Biochemist: The surface our nanobody covers is a helical face of a DUF465 domain-containing protein from Acidobacteriota.

The target sequence: MPESANGPDSGFRPLDKHAMDMSTADPVRDELLRTSQQFRDLVNQHAEHEKRLSELQHLSFPSDEEQNEETVLKRQKLAIKDEIYAMMHHAQAGH

The starting nanobody: QVQLVESGGGLVRTGGSLRLSCAASGSGSGIFQAKWYRQAPGLQREWIATIFSLGGTAYASSVEGRFTGSRENEETVYLYLNNLEPEDTAVYYCEVLLRYSADYYWGQGTQVTVSS

Co-folded model of the target and the binder:
Amino acid sequence: MPESANGPDSGFRPLDKHAMDMSTADPVRDELLRTSQQFRDLVNQHAEHEKRLSELQHLSFPSDEEQNEETVLKRQKLAIKDEIYAMMHHAQAGH
Amino acid sequence: QVQLVESGGGLVRTGGSLRLSCAASGSGSGIFQAKWYRQAPGLQREWIATIFSLGGTAYASSVEGRFTGSRENEETVYLYLNNLEPEDTAVYYCEVLLRYSADYYWGQGTQVTVSS
Repeated sequence: MPESANGPDSGFRPLDKHAMDMSTADPVRDELLRTSQQFRDLVNQHAEHEKRLSELQHLSFPSDEEQNEETVLKRQKLAIKDEIYAMMHHAQAGH
Repeated sequence: QVQLVESGGGLVRTGGSLRLSCAASGSGSGIFQAKWYRQAPGLQREWIATIFSLGGTAYASSVEGRFTGSRENEETVYLYLNNLEPEDTAVYYCEVLLRYSADYYWGQGTQVTVSS
């Protein structure tokens, strides 16, 4: 079924994807890192996915299993990023 | 060989409630993320809810406060539809990203009809 749904990565509508840089200092991100174990878990999962993806992307002749793993991790990384941004957006809307 | 099955649709009066279910079958796979969409006759498919990997949720403004997504277990998510209105009449679909699959999976849809 093609993705006729709009939004980043087919249906979640977070902030503009260019507005949320994972490496940029952000007071909301810093507060969530201090106060939310769930947020820390997501940030750690994202970093673990990036590390494994870097390893896979440096392979000269990846196996079928390695190519599949790369695709799975890319999709999961996007989903984790969307979850992180949703938490940050919700925290921004609060006082 | 993985199948998604939506269920729980039906005919309900305005103000009524339904619980939709989206279940992955075919073994060995957990749901990493699920999204709910709906499509009314003659309209484009509309995203309505996301159930994230660690249990967070996000909703379209048209349903926020009335619909609640939740995860039952690794293979099943729900969408609770409360305070239904005739405008909610549509076929409801789930799209699933499984934990160990590179593909997105879609169900066949479940019809919700809200009568006045």

What does that face offer?

Structural biologist: A mix of nonpolar side chains, such as Leu42, Ala79 and Ile80, and polar ones, such as Arg75, Gln76 and Glu83. Numbering is sequential along each chain, with no antibody scheme. Every structure and effect here comes from comparing computed models, and nothing is measured.

Biochemist: Take F32Y/Q33E/S101N. In the binder's CDR1, Phe32 rests against the target's Gln76, Ala79 and Ile80, and Gln33 against Ala79. Ser101 in CDR3 grazes Val72.

Structural biologist: Computed binding goes down, and the binder has no reliable placement. A hydroxyl and a negative charge may suit the nonpolar patch poorly, but the replacements can't be separated.

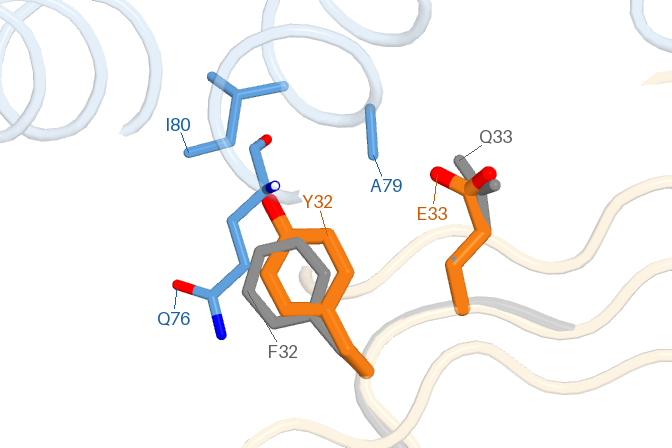
F32Y/Q33E laid onto the earlier pose near Gln76, Ala79 and Ile80, with old side chains gray, new ones orange and target residues blue. The close-ups each come from a single predicted structure, whose polar contacts are dashed; the text goes by what most predictions agree on, which may be fewer bonds.

Biochemist: What about L97F/R99S/D103S in CDR3? Leu97 lies against the target's Arg75, which Asp103 brushes, and Arg99 has a backbone hydrogen bond with Gln76.

Structural biologist: This also sends computed binding down. The docking is uncertain, so no new contacts can explain it.

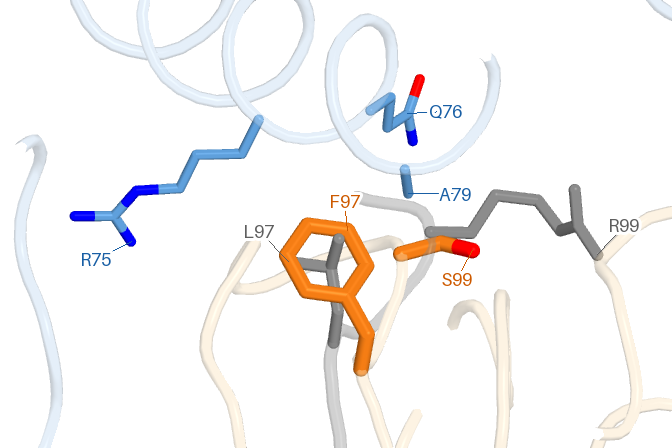
L97F and R99S beside the target's Arg75, Gln76 and Ala79.

Biochemist: In Q33Y/E95D/Y100F, Gln33 starts against the target's Ala79, Glu95 has no steady partner, and Tyr100 skims Asn68 and Val72.

Structural biologist: Down goes computed binding. The pose shifts, with Tyr33 meeting the target's Phe12 and Ala79, Asp95 grazing Asp9, and Phe100 grazing Val72. Bringing two aspartates together might cost something, though that is a guess.

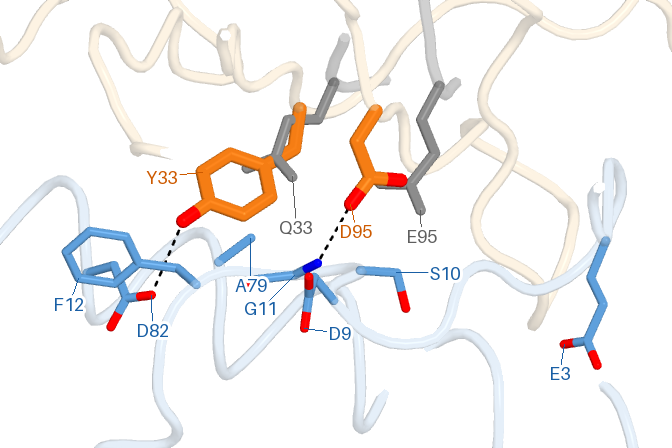
Q33Y and E95D with target residues including Asp9, Phe12 and Ala79.

Biochemist: And S53I/L97P/D103G? Ser53 in CDR2 hydrogen-bonds to the target's Glu83 through backbone and side chain, while Leu97 and, faintly, Asp103 touch Arg75.

Structural biologist: Computed binding goes down sharply, leaving no trustworthy pose. Isoleucine lacks the hydroxyl, and proline and glycine could reshape CDR3. Any of them might contribute.

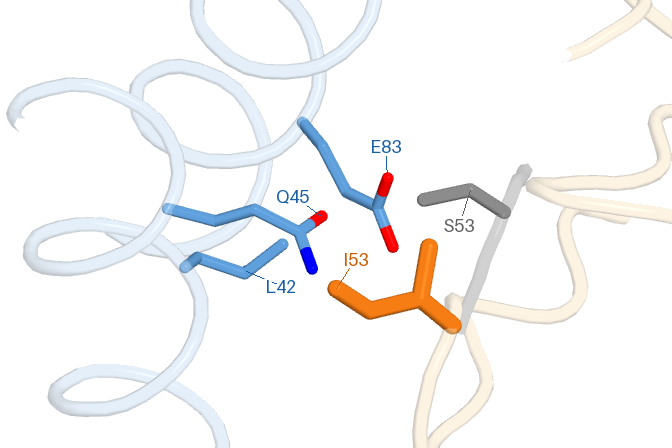
S53I near the target's Leu42, Gln45 and Glu83.

Biochemist: How does L97M fare alone, replacing the leucine against the target's Arg75?

Structural biologist: Computed binding is essentially unchanged. Met97 reaches Arg75, Gln76 and Ala79, and the binder's Gly56 gains a backbone hydrogen bond with Glu83. A flexible nonpolar chain seems to fit, but the extra contacts bring no clear benefit, so leucine stays.

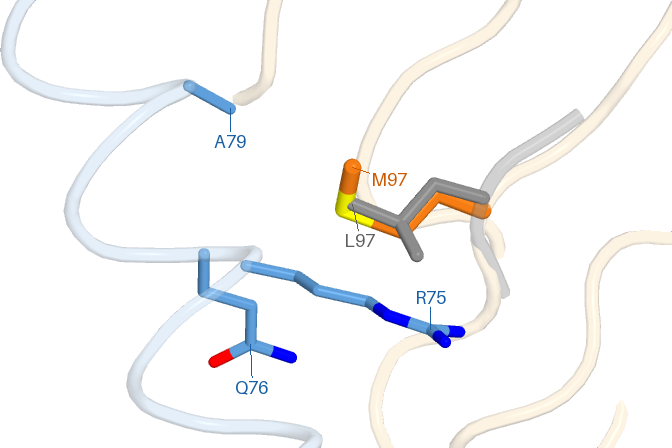
L97M with the target's Arg75, Gln76 and Ala79.

Biochemist: F32D replaces the ring that covers the target's Gln76, Ala79 and Ile80.

Structural biologist: Computed binding goes down a long way, and no dependable pose emerges. Here one replacement is responsible. Aspartate probably covers too little of that patch, and burying its charge against alanine and isoleucine would be costly.

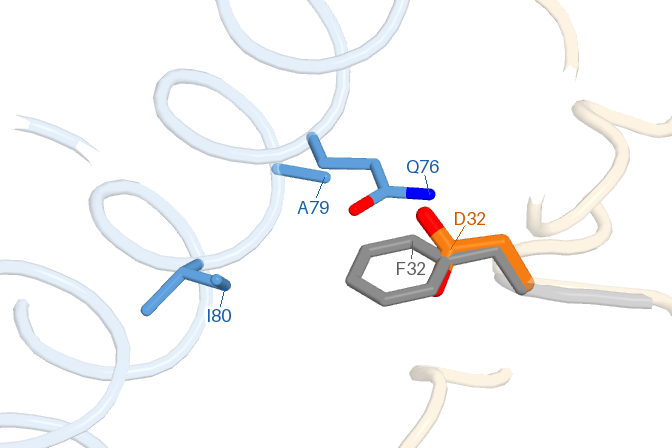
F32D laid onto the earlier pose beside Gln76, Ala79 and Ile80.

Biochemist: What happens with S53T, at the serine hydrogen-bonded to the target's Glu83?

Structural biologist: Computed binding holds about level. Thr53 keeps only the backbone bond, which suggests the side-chain bond matters little. Serine stays.

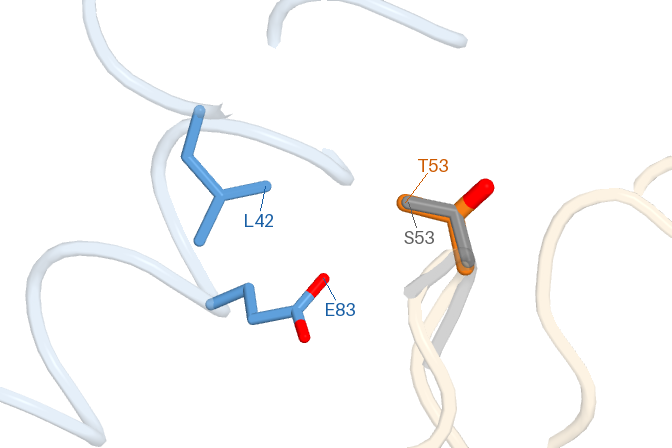
S53T beside the target's Leu42 and Glu83.

Biochemist: Consider F52V/G56K/A102P. In CDR2, Phe52 lies across the target's Asp82, Glu83 and Ala86, and Gly56 brushes Gln38 and Glu83. Ala102 touches Thr71 and has a backbone hydrogen bond with Arg75.

Structural biologist: There is a large drop in computed binding. The binder can't be placed with any certainty, and with two loops altered the cause is unresolved.

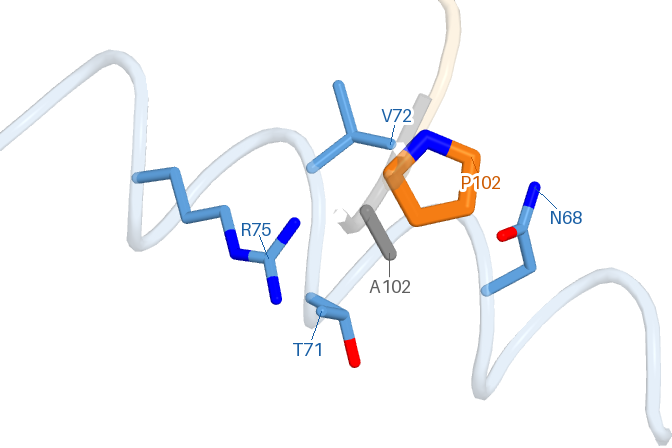
A102P near the target's Asn68, Thr71, Val72 and Arg75.

Biochemist: L97I/R99Y/S101G changes the CDR3 residues that lean on the target's Arg75, hydrogen-bond to Gln76 and graze Val72, respectively.

Structural biologist: Computed binding goes down, again without a credible pose. Branching near the backbone at 97 or added flexibility at 101 could disturb the loop, but neither is isolated.

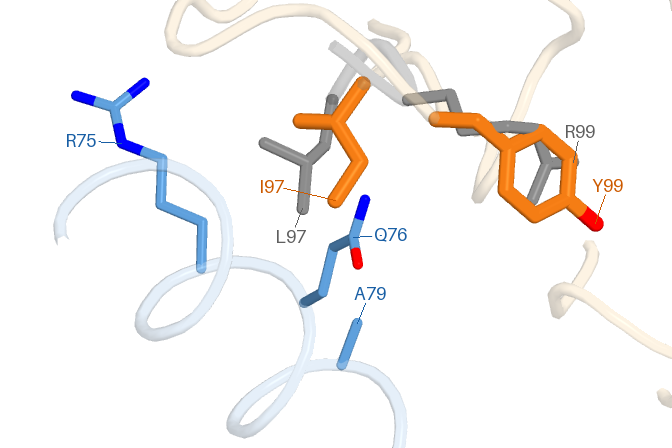
R99Y and L97I by the target's Arg75, Gln76 and Ala79.

Biochemist: And K35R/F52L/L97R? Lys35 in CDR1 has no regular partner, Phe52 covers the target's Asp82, Glu83 and Ala86, and Leu97 meets Arg75.

Structural biologist: That takes computed binding far down, with the binder's position undetermined. An arginine at 97 might repel the target's Arg75, though this design can't establish it.

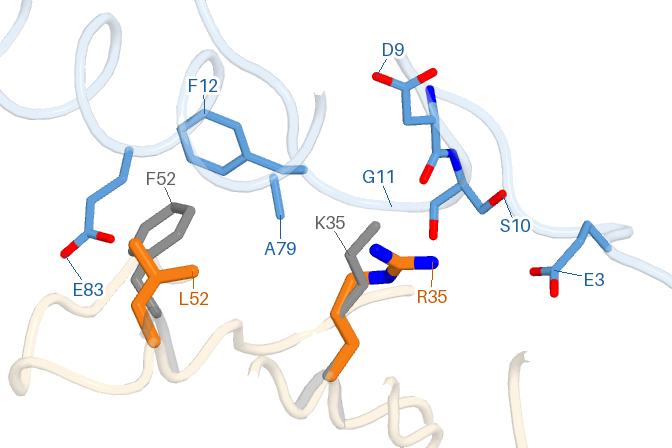
F52L and K35R laid onto the earlier pose, with target residues including Phe12, Ala79 and Glu83.

Biochemist: In F32L/L97K/Y104F, Phe32 begins on the target's Gln76, Ala79 and Ile80, with Leu97 and Tyr104 both against Arg75.

Structural biologist: Computed binding goes down steeply, and the docking is unreliable. Another positive charge beside Arg75 is one suspect, and the smaller side chain at 32 is another.

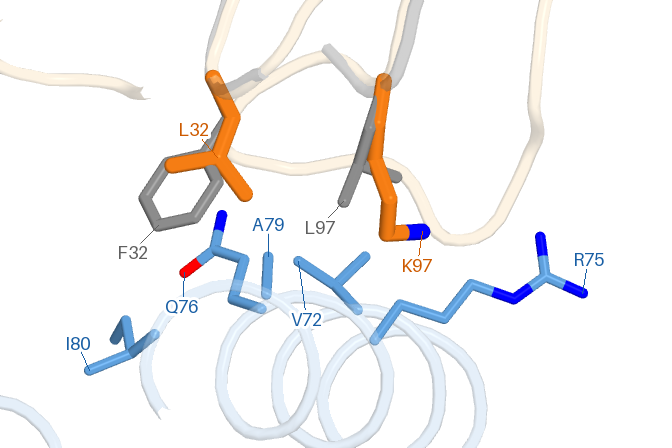
F32L and L97K laid onto the earlier pose near Arg75, Gln76, Ala79 and Ile80.

Biochemist: F32Y/L97F/Y104W puts larger aromatics at those same positions, facing the target's Ile80 patch and Arg75.

Structural biologist: Again computed binding falls heavily, with no settled pose. Enlarging all of them at once may crowd the helix.

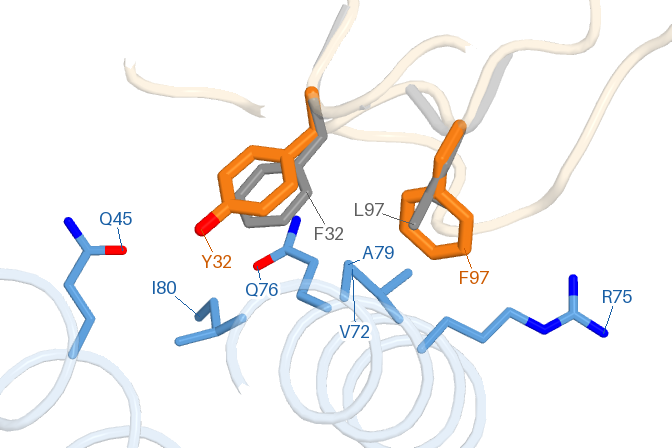
F32Y and L97F laid onto the earlier pose around Arg75, Gln76, Ala79 and Ile80.

Biochemist: What of F32W/S101G/D103I? Phe32 sits on that patch, while Ser101 and Asp103 only skim the target's Val72 and Arg75.

Structural biologist: Computed binding goes down markedly, and the placement is doubtful. Tryptophan may be too bulky, or CDR3 may lose its shape. The starting design remains the running best.

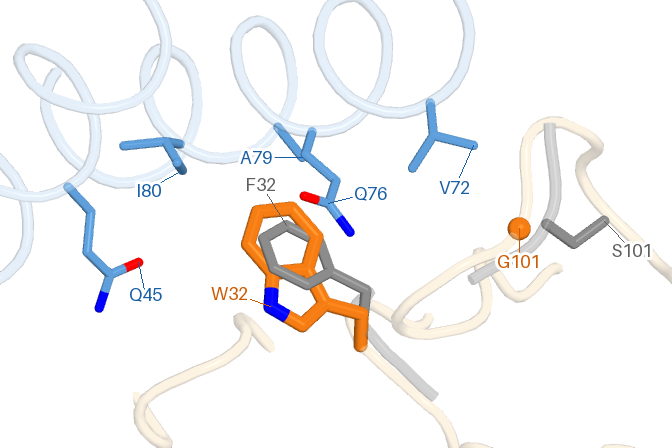
F32W and S101G near the target's Val72, Gln76, Ala79 and Ile80.

Biochemist: Take F52L by itself, replacing the ring over the target's Asp82, Glu83 and Ala86.

Structural biologist: Computed binding goes up, making this the running best. The pose shifts: Leu52 keeps only Glu83, and the binder's Leu54 gains Asp41. Leucine may let CDR2 settle more comfortably, though the contacts don't show why. The loss with K35R/F52L/L97R therefore probably involved the other replacements.

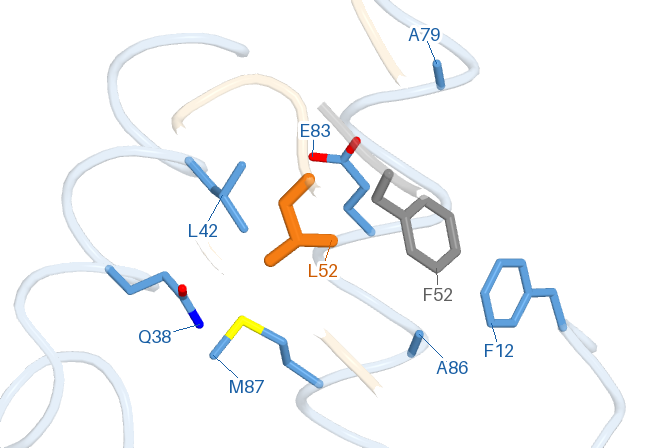
F52L with target residues including Ala79, Glu83 and Ala86.

Biochemist: On that background comes G56F/R99K/Y100H. Gly56 brushes the target's Gln38, Arg99 has its backbone bond with Gln76, and Tyr100 grazes Val72.

Structural biologist: Up goes computed binding, and all three join the running best. In a shifted pose, Phe56 spreads over the target's Gln38, Leu42, Glu83 and Met87. Lys99 keeps the backbone bond, and His100 skims Asn68 and Val72. The binder's Leu52 loses Glu83, and Leu54 loses Asp41. A ring covering leucine and methionine is a plausible source of the gain, but it isn't isolated.

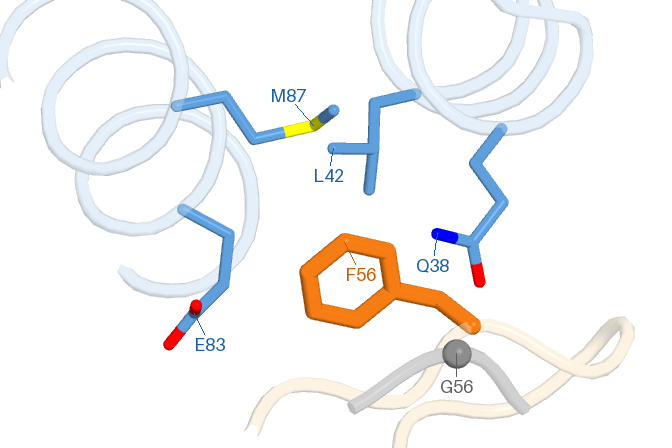
G56F with the target's Gln38, Leu42, Glu83 and Met87.

Biochemist: Then Q33I/A58R/A102P. Gln33 now only grazes the target's Ala79 and Glu83, and Ala58 in CDR2 has no consistent partner. Ala102 touches Thr71 and Val72, with a backbone hydrogen bond to Arg75.

Structural biologist: Computed binding goes up, and these are carried forward. Ile33 nestles against the target's Ala79 and Glu83, Arg58 forms a salt bridge with Glu83, and Pro102 preserves alanine's contacts. Elsewhere in the binder, Lys35 also pairs with Glu83, and Phe32 reaches the target's His49. Charge pairing, closer packing and a stiffer loop could all help. Proline at 102 is evidently tolerated here, despite the loss with F52V/G56K/A102P.

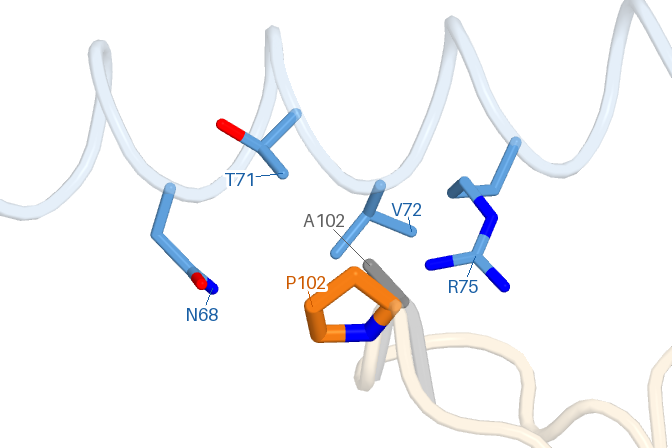
A102P, with the old binder laid onto the new pose, near Asn68, Thr71, Val72 and Arg75.

Biochemist: Which design is best overall?

Structural biologist: That last one, carrying Q33I/F52L/G56F/A58R/R99K/Y100H/A102P. Its computed binding is far above the start, and its interface is predicted with confidence.

The final sequence: QVQLVESGGGLVRTGGSLRLSCAASGSGSGIFIAKWYRQAPGLQREWIATILSLGFTRYASSVEGRFTGSRENEETVYLYLNNLEPEDTAVYYCEVLLKHSPDYYWGQGTQVTVSS

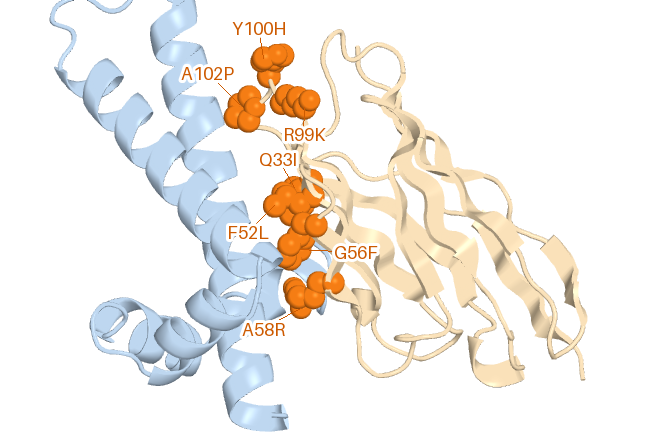
The whole final complex, with the target pale blue, the binder pale orange and side chains that differ from the start as orange spheres.

Biochemist: So what does this target want from a binder?

Structural biologist: The predictions favor nonpolar cover on the helices, with positive charge around the target's Glu83. In CDR1, Phe32 covers the target's His49, Gln76 and Ile80, and Ile33 covers Ala79. In CDR2, an aromatic at 56 spans Leu42 and Met87, and leucine is preferred to phenylalanine at 52. The binder's Lys35 and Arg58 supply the charge.

In CDR3, the models favor leucine or methionine at 97, against the target's Arg75. Tyr104 also lies on that arginine, while Lys99 and Pro102 hold backbone hydrogen bonds with Gln76 and Arg75.

The clearest thing to avoid is aspartate at 32. Other replacements of Phe32, and charged, aromatic, isoleucine or proline replacements at 97, appear only in combinations that lower computed binding, so those warnings are less certain.